Mutating a minibinder against a RelE/ParE family toxin

Our target is a type II toxin-antitoxin system RelE/ParE family toxin.

Target sequence: MNYSIEYFHARIQTEIESWPDGILADYARILELLMEFGPNLRMPHSRAMGGGIFEVRPRGREGIGRAFYCYAMEQRIIILHAFIKKTQATPEQELKIARKRLKEVQNG

Starting binder sequence: NVSPRELQRRILARLKEKYKDDPEVSRLLREFEALHERLYSRMFLEWFARFVQRLEKAERFSRVLEEFIRELREEERRR

The two are predicted to dock like this:
């Protein structure tokens, strides 16, 4: 049984869909792998960030996207946060956002 | 929630709009789209990502499109 993909906020999906086409196409490829393999997906496709948060890094000519996600009950994958490394925010600041959202997923 | 296949369809729509004023590229994109709908699979998702990324680098889009259409037609014959 395959995993399903959900987004913590609709704005996260909108943000990802604004990515350059090459990065977005690679994201689509990686999502299919996530849906098929779930927790068995490993490096280089997925990296564990600790605390139940995982990362995928779709790549294209214009850069690398980063999407943080978690697993929830009923084989659900929830995309918690996403960005392209152009912001002044550090990776640690972006991870804090994902951690806050994970707690809301777990408490809800 | 938007599936990987729907994301590909949205990317193809963006490409068709981008090249709407180039008849040869537009024709090839429609041909590619028809193959995409028949051949959808995880393997095609991988080829699609390479296709889009290759197009972003290319100076002659019709040549890249012809190459990928040929590869997809070969894959179709194997099935």
């Amino acid at each position: 049984m395959n995993y399903s993909i959900e987004y913590f906020h609709a704005r996260i999906q909108t943000e990802i869909e604004s990515w350059p086409d090459g990065i977005l196409a690679d994201y689509a490829r990686i999502l299919e792998l996530l849906m098929e393999f779930g927790p068995n997906l490993r490096m280089p496709h997925s990296r564990a960030m600790g605390g139940g948060i995982f990362e995928v890094r779709p790549r294209g000519r214009e850069g690398i996207g980063r999407a943080f996600y978690c697993y929830a009950m009923e084989q659900r994958i929830i995309i918690l946060h996403a960005f392209i490394k152009k912001t002044q925010a550090t990776p640690e600041q972006e991870l804090k956002i994902a951690r806050k959202r994970l707690k809301e997923v777990q408490n809800g | 929630n938007v599936s990987p296949r729907e994301l590909q369809r949205r990317i193809l729509a963006r490409l068709k709009e981008k090249y709407k004023d180039d008849p040869e590229v537009s024709r090839l994109l429609r041909e590619f789209e028809a193959l995409h709908e028949r051949l959808y699979s995880r393997m095609f998702l991988e080829w699609f990502a390479r296709f889009v990324q290759r197009l972003e680098k290319a100076e002659r889009f019709s040549r890249v499109l012809e190459e990928f259409i040929r590869e997809l037609r070969e894959e179709e014959r194997r099935r």

Every structure and outcome here is computed rather than measured, so the effects are plausible predictions that remain untested.

Round 1. With the starting design as our reference, we mutate P to Y at position 4, in the binder's first helix. This is expected to hurt. The proline rests against target residues A28, L31, E32 and M35, whereas the tyrosine variant has no reliable placement on the target. A large aromatic ring is probably too much for this mostly nonpolar helical patch. We keep the reference.

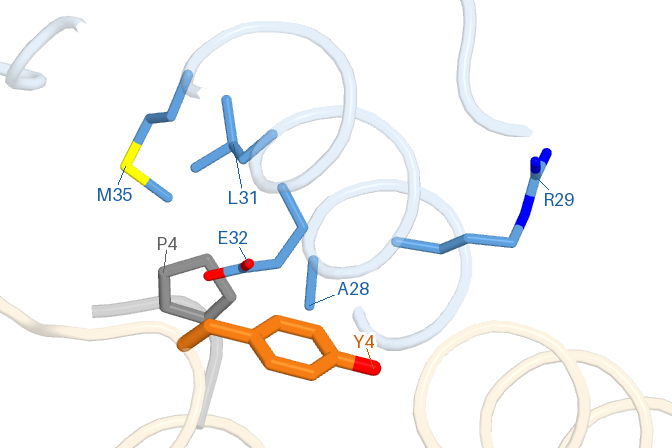
P to Y at position 4 beside target A28, R29, L31, E32 and M35, with the old side chain gray, the new one orange and target residues blue. Throughout, dashed lines are the polar contacts of just the one model drawn; only those that persist from model to model count as bonds in the text.

Round 2. We mutate P to I at position 4, which is predicted to improve binding. Isoleucine meets the same target residues as proline, and its branched hydrocarbon may fit them more snugly. The neighboring loop also shifts: binder V2 leaves target Q13, settles against target I5 and Y7, and forms a backbone-to-backbone hydrogen bond with I5. Binder N1 gives up its own bond to I5, and binder I11 loses touch with target D21. This variant becomes the reference.

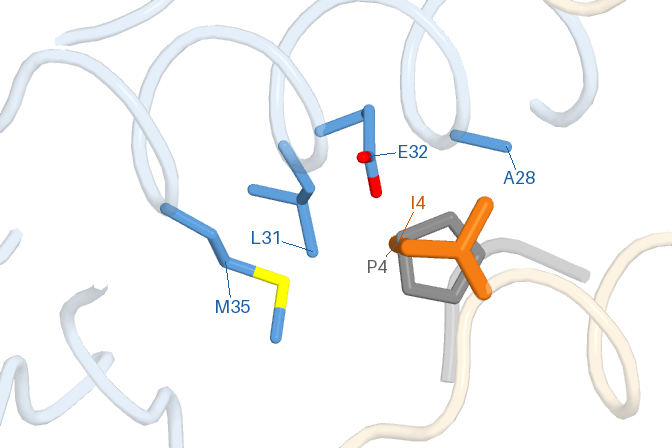
P to I at position 4, with target A28, L31, E32 and M35.

Round 3. Further along the first helix, we try R to K at position 10, and the design ranks about the same. Arginine forms a salt bridge with target E17, and lysine, also positively charged, preserves it. Elsewhere, binder E56 picks up a contact with target D21. The reference keeps its arginine.

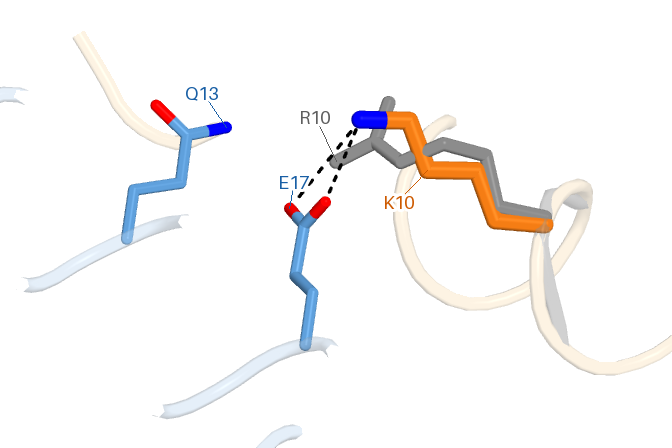
R to K at position 10, with target Q13 and E17.

Round 4. Next is L to H at position 15, still in the first helix. The predicted effect is strongly negative. Leucine lies against target D21, but with histidine the binder cannot be positioned with confidence. The rigid, polar ring may be awkward here, although that modest leucine contact does not explain so large a drop. Leucine stays.

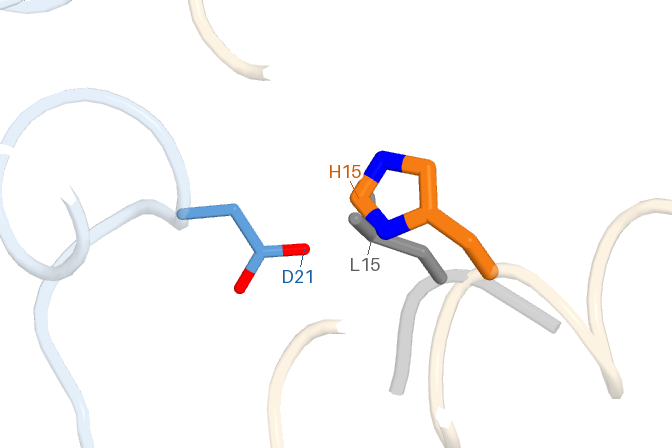
L to H at position 15, with target D21.

Round 5. In the binder's opening loop, V to E at position 2 is far inferior by the score. Valine sits against I5 and Y7 on a target strand, its backbone hydrogen bonded to that of I5. With glutamate, the bound arrangement becomes uncertain. A likely reason is the cost of drawing a charged group out of water onto a hydrophobic surface. We retain valine.

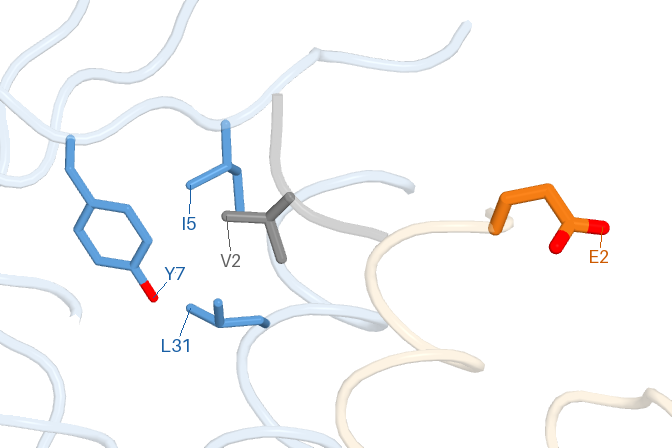
V to E at position 2, with the variant laid onto the reference's pose beside target I5, Y7 and L31.

Round 6. We move to the third helix for V to A at position 52, where the predicted effect is neutral. Valine touches target D21 and A25, while the smaller alanine touches target G22. Binder L45 gains contact with target R29, and binder Q53 loses a hydrogen bond to the G22 backbone. These exchanges may roughly cancel, and the reference stands.

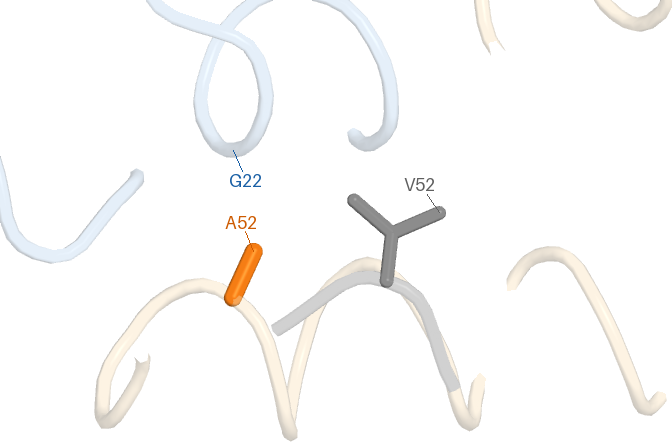
V to A at position 52 near target G22, with the old binder laid onto the new pose.

Round 7. Next door, Q to N at position 53 is expected to make little difference. Glutamine hydrogen bonds to the backbone of target G22 and R59. The shorter amide keeps its hold on G22, swaps R59 for target R61 and also touches target G60, while binder L15 loses contact with target D21. Either amide seems able to find backbone partners here. We stay with glutamine.

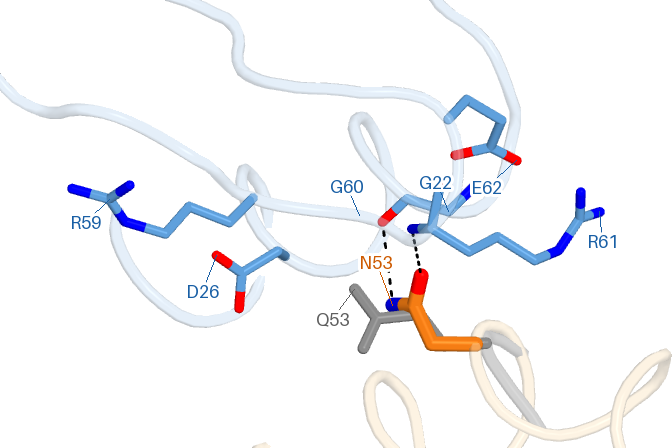
Q to N at position 53, with target G22, D26 and R59 through E62.

Round 8. Back in the first helix, L to P at position 7 is predicted to impair binding severely. Leucine nestles among target E17, L24, Y27 and A28, and the proline variant yields no dependable complex. Proline lacks both leucine's reach and the backbone NH used in helical hydrogen bonds, so it probably disturbs the packing and the helix together. The reference is unchanged.

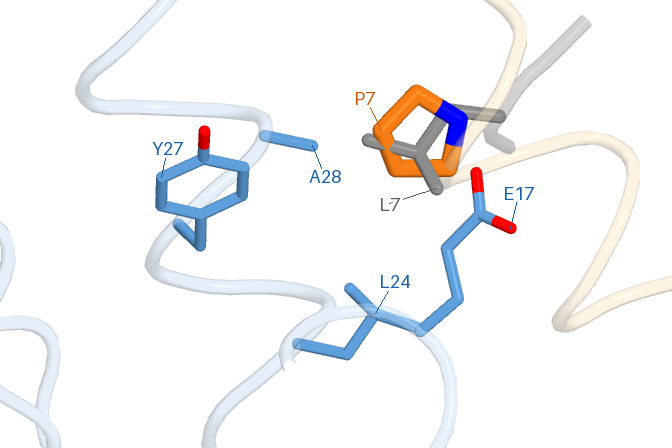
L to P at position 7, with target E17, L24, Y27 and A28.

Round 9. Now we mutate F to S at position 44, in the loop before the third helix. The design ranks far better. Neither side chain makes lasting contact with the target, so direct contacts do not explain the gain. Around it, binder L45 gains packing against target A28 and R29, and binder R10 against target E17. Binder L15 slips from target D21, and binder R42 loses its salt bridge to target E36. Perhaps replacing the bulky ring with a polar group lets the loop and helix settle differently. We carry S44 forward with I4 as the new reference.

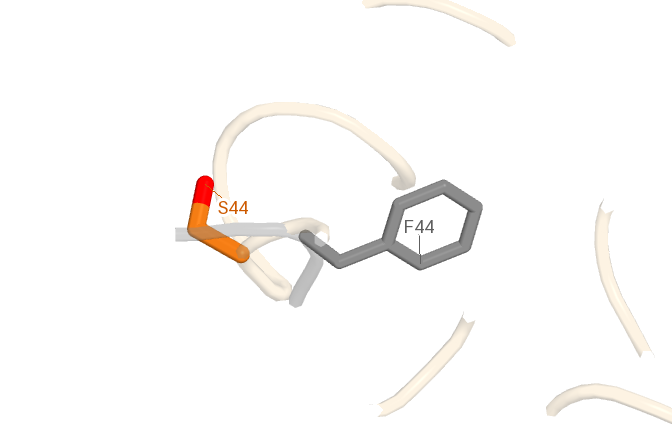
F to S at position 44, with no target residue close enough to be drawn.

Round 10. At the start of the third helix, L to A at position 45 is expected to help. Leucine leans on target A28, R29 and E32. Alanine lets go of A28 but keeps the others, and its backbone now hydrogen bonds to E32. Binder I11, A49 and E56 gain contact with target D21, R29 and R61, respectively, while binder Q53 stops resting on target G22. The smaller side chain may let the helix sit closer. A45 joins the reference.

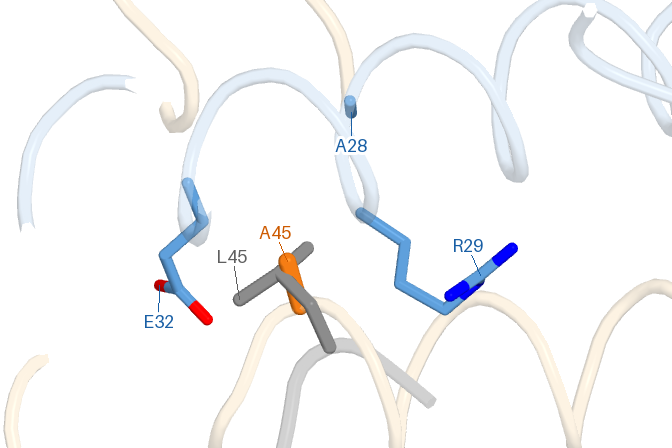
L to A at position 45, with target A28, R29 and E32.

Round 11. We return to the loop with S to E at position 44, which is about level with the reference by the score. Both residues only graze target E32. That tolerance suggests the earlier gain owes more to removing phenylalanine than to anything special about serine. We keep S44.

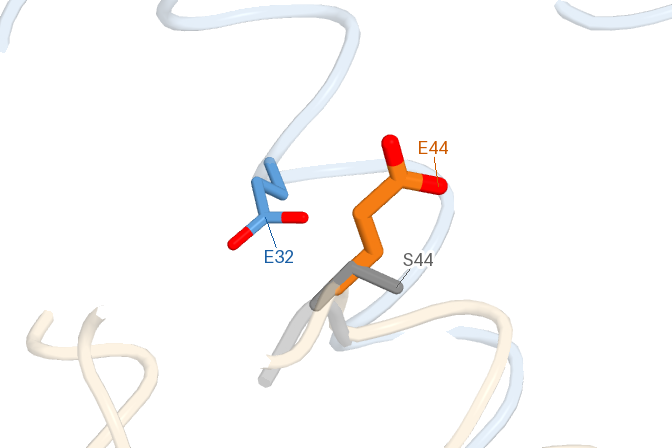
S to E at position 44, with target E32.

Round 12. R to N at position 10 is predicted to leave binding much as it is. Arginine lies against target E17 and forms a salt bridge with it, whereas the short, neutral asparagine hardly reaches it. The bridge apparently contributes little, as is common for ion pairs exposed to water. R10 remains.

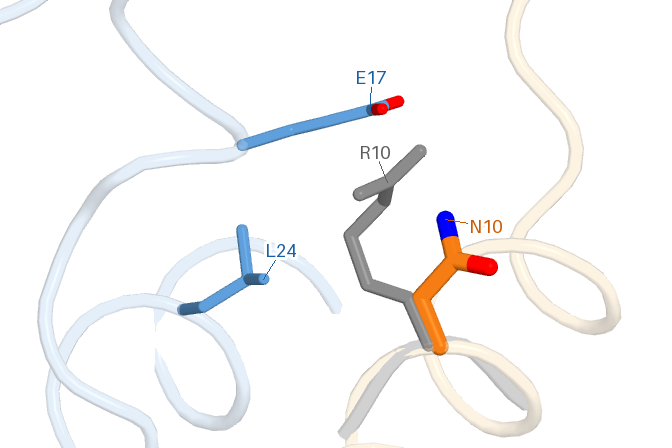
R to N at position 10, with target E17 and L24.

Round 13. In the third helix, we try E to D at position 56, and the ranking scarcely moves. Glutamate hydrogen bonds to the backbone of target G22 and R61, rests against R61, and bonds to it through its own backbone too. Aspartate loses these contacts and brings its negative charge near target E62. That looks unfavorable, so the contacts do not account for the even result. The reference keeps glutamate.

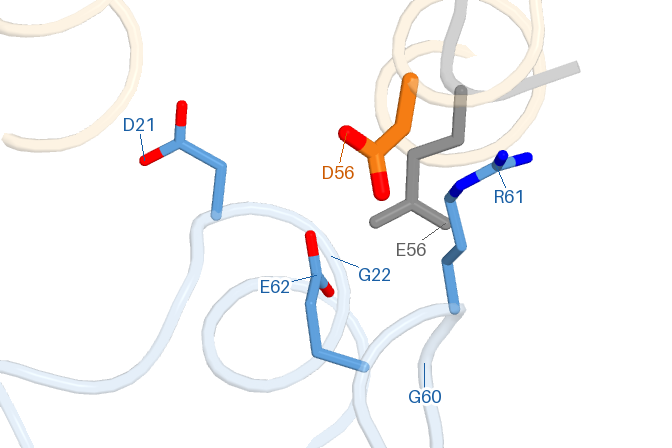
E to D at position 56, with target D21, G22, G60, R61 and E62.

Round 14. For L to N at position 15, the predicted effect is negligible. In the current reference, leucine only brushes target D21, and asparagine forms a hydrogen bond with it. Polarity alone is therefore an unlikely explanation for the histidine result. Shape may matter, though the two mutations are made on different references. We leave leucine in place.

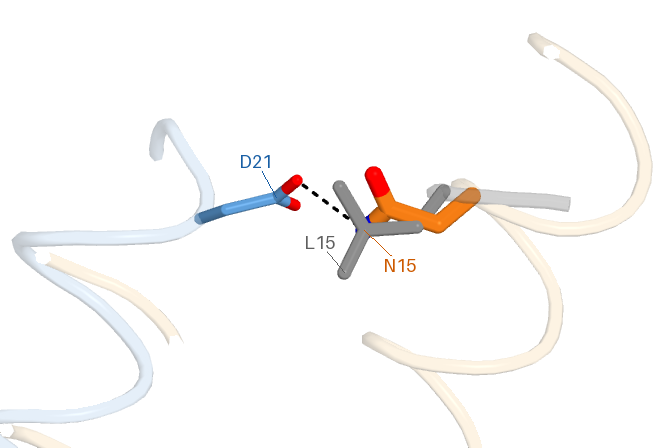
L to N at position 15, with target D21.

Round 15. We mutate A to E at position 45, which is expected to hurt a great deal. Glutamate preserves alanine's contacts with target R29 and E32, including the backbone hydrogen bond, but sets a negative charge close to that of E32. Repulsion is the likely cause, and added bulk may contribute, since leucine also ranks below alanine. Alanine stays.

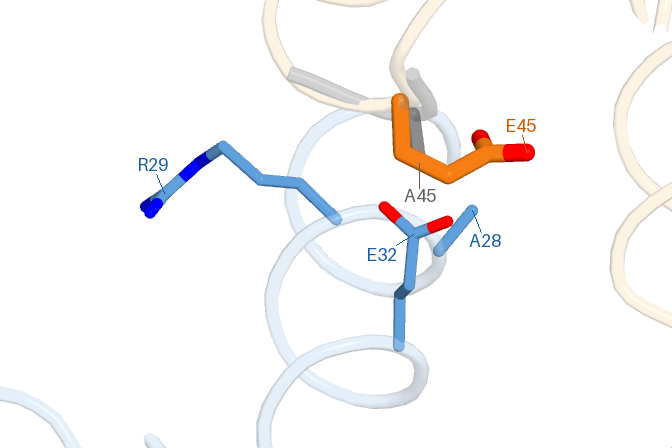
A to E at position 45, with target A28, R29 and E32.

Round 16. We revisit R to K at position 10, now with S44 and A45 present. Again it ranks alongside the reference. Lysine maintains both the packing and the salt bridge with target E17, while binder E56 loses its packing against target R61. The two basic residues appear interchangeable, and we keep arginine.

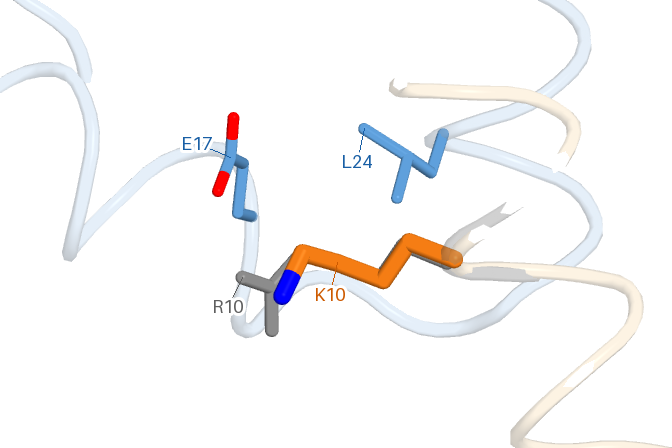
R to K at position 10, with target E17 and L24.

Round 17. E to A at position 56 is expected neither to help nor to hurt. Alanine gives up the hydrogen bonds with target G22 and R61 and only skims R61, and binder L7 loses contact with target E17. Together with the aspartate result, this suggests that glutamate's bonds add little overall. The reference holds.

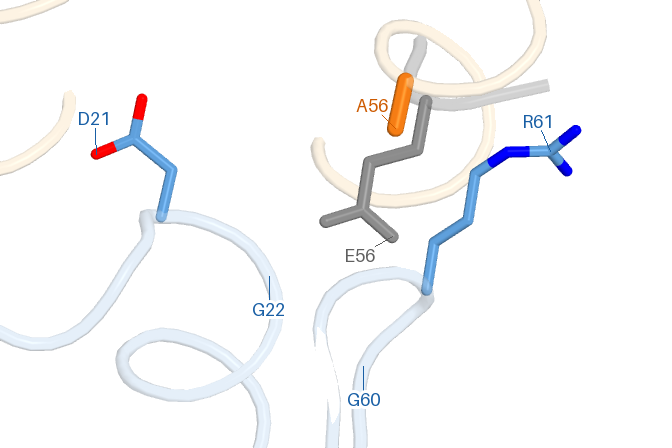
E to A at position 56, with target D21, G22, G60 and R61.

The best design overall is the reference from round 10, combining P to I at position 4, F to S at position 44 and L to A at position 45. It ranks far better than the start, and its interface is predicted with confidence.

Final binder sequence: NVSIRELQRRILARLKEKYKDDPEVSRLLREFEALHERLYSRMSAEWFARFVQRLEKAERFSRVLEEFIRELREEERRR

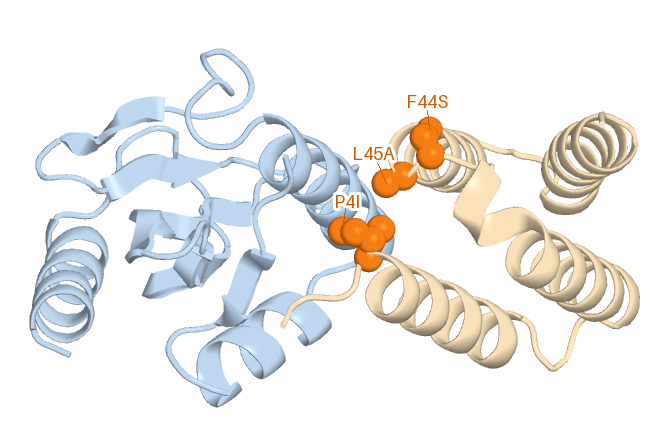
The whole final complex, with the target pale blue, the binder pale orange and the side chains that differ from the start as orange spheres.

So what does this target want? The predictions favor aliphatic side chains early in the binder: valine at position 2 against the target strand at I5 and Y7, isoleucine at 4 against target A28, L31, E32 and M35, and leucine at 7 against target Y27 and A28. They also favor a small, uncharged residue at 45, beside target R29 and E32, and serine or glutamate over phenylalanine at 44. Binder I11, R14, E46 and A49 also line the modelled interface, with R14 forming a salt bridge to target D21, but no round tests them. Positions 10, 52, 53 and 56 tolerate the mutations tried, even when a salt bridge or hydrogen bonds disappear. The predictions argue against glutamate at binder position 2 or 45, tyrosine at 4, proline at 7 and histidine at 15.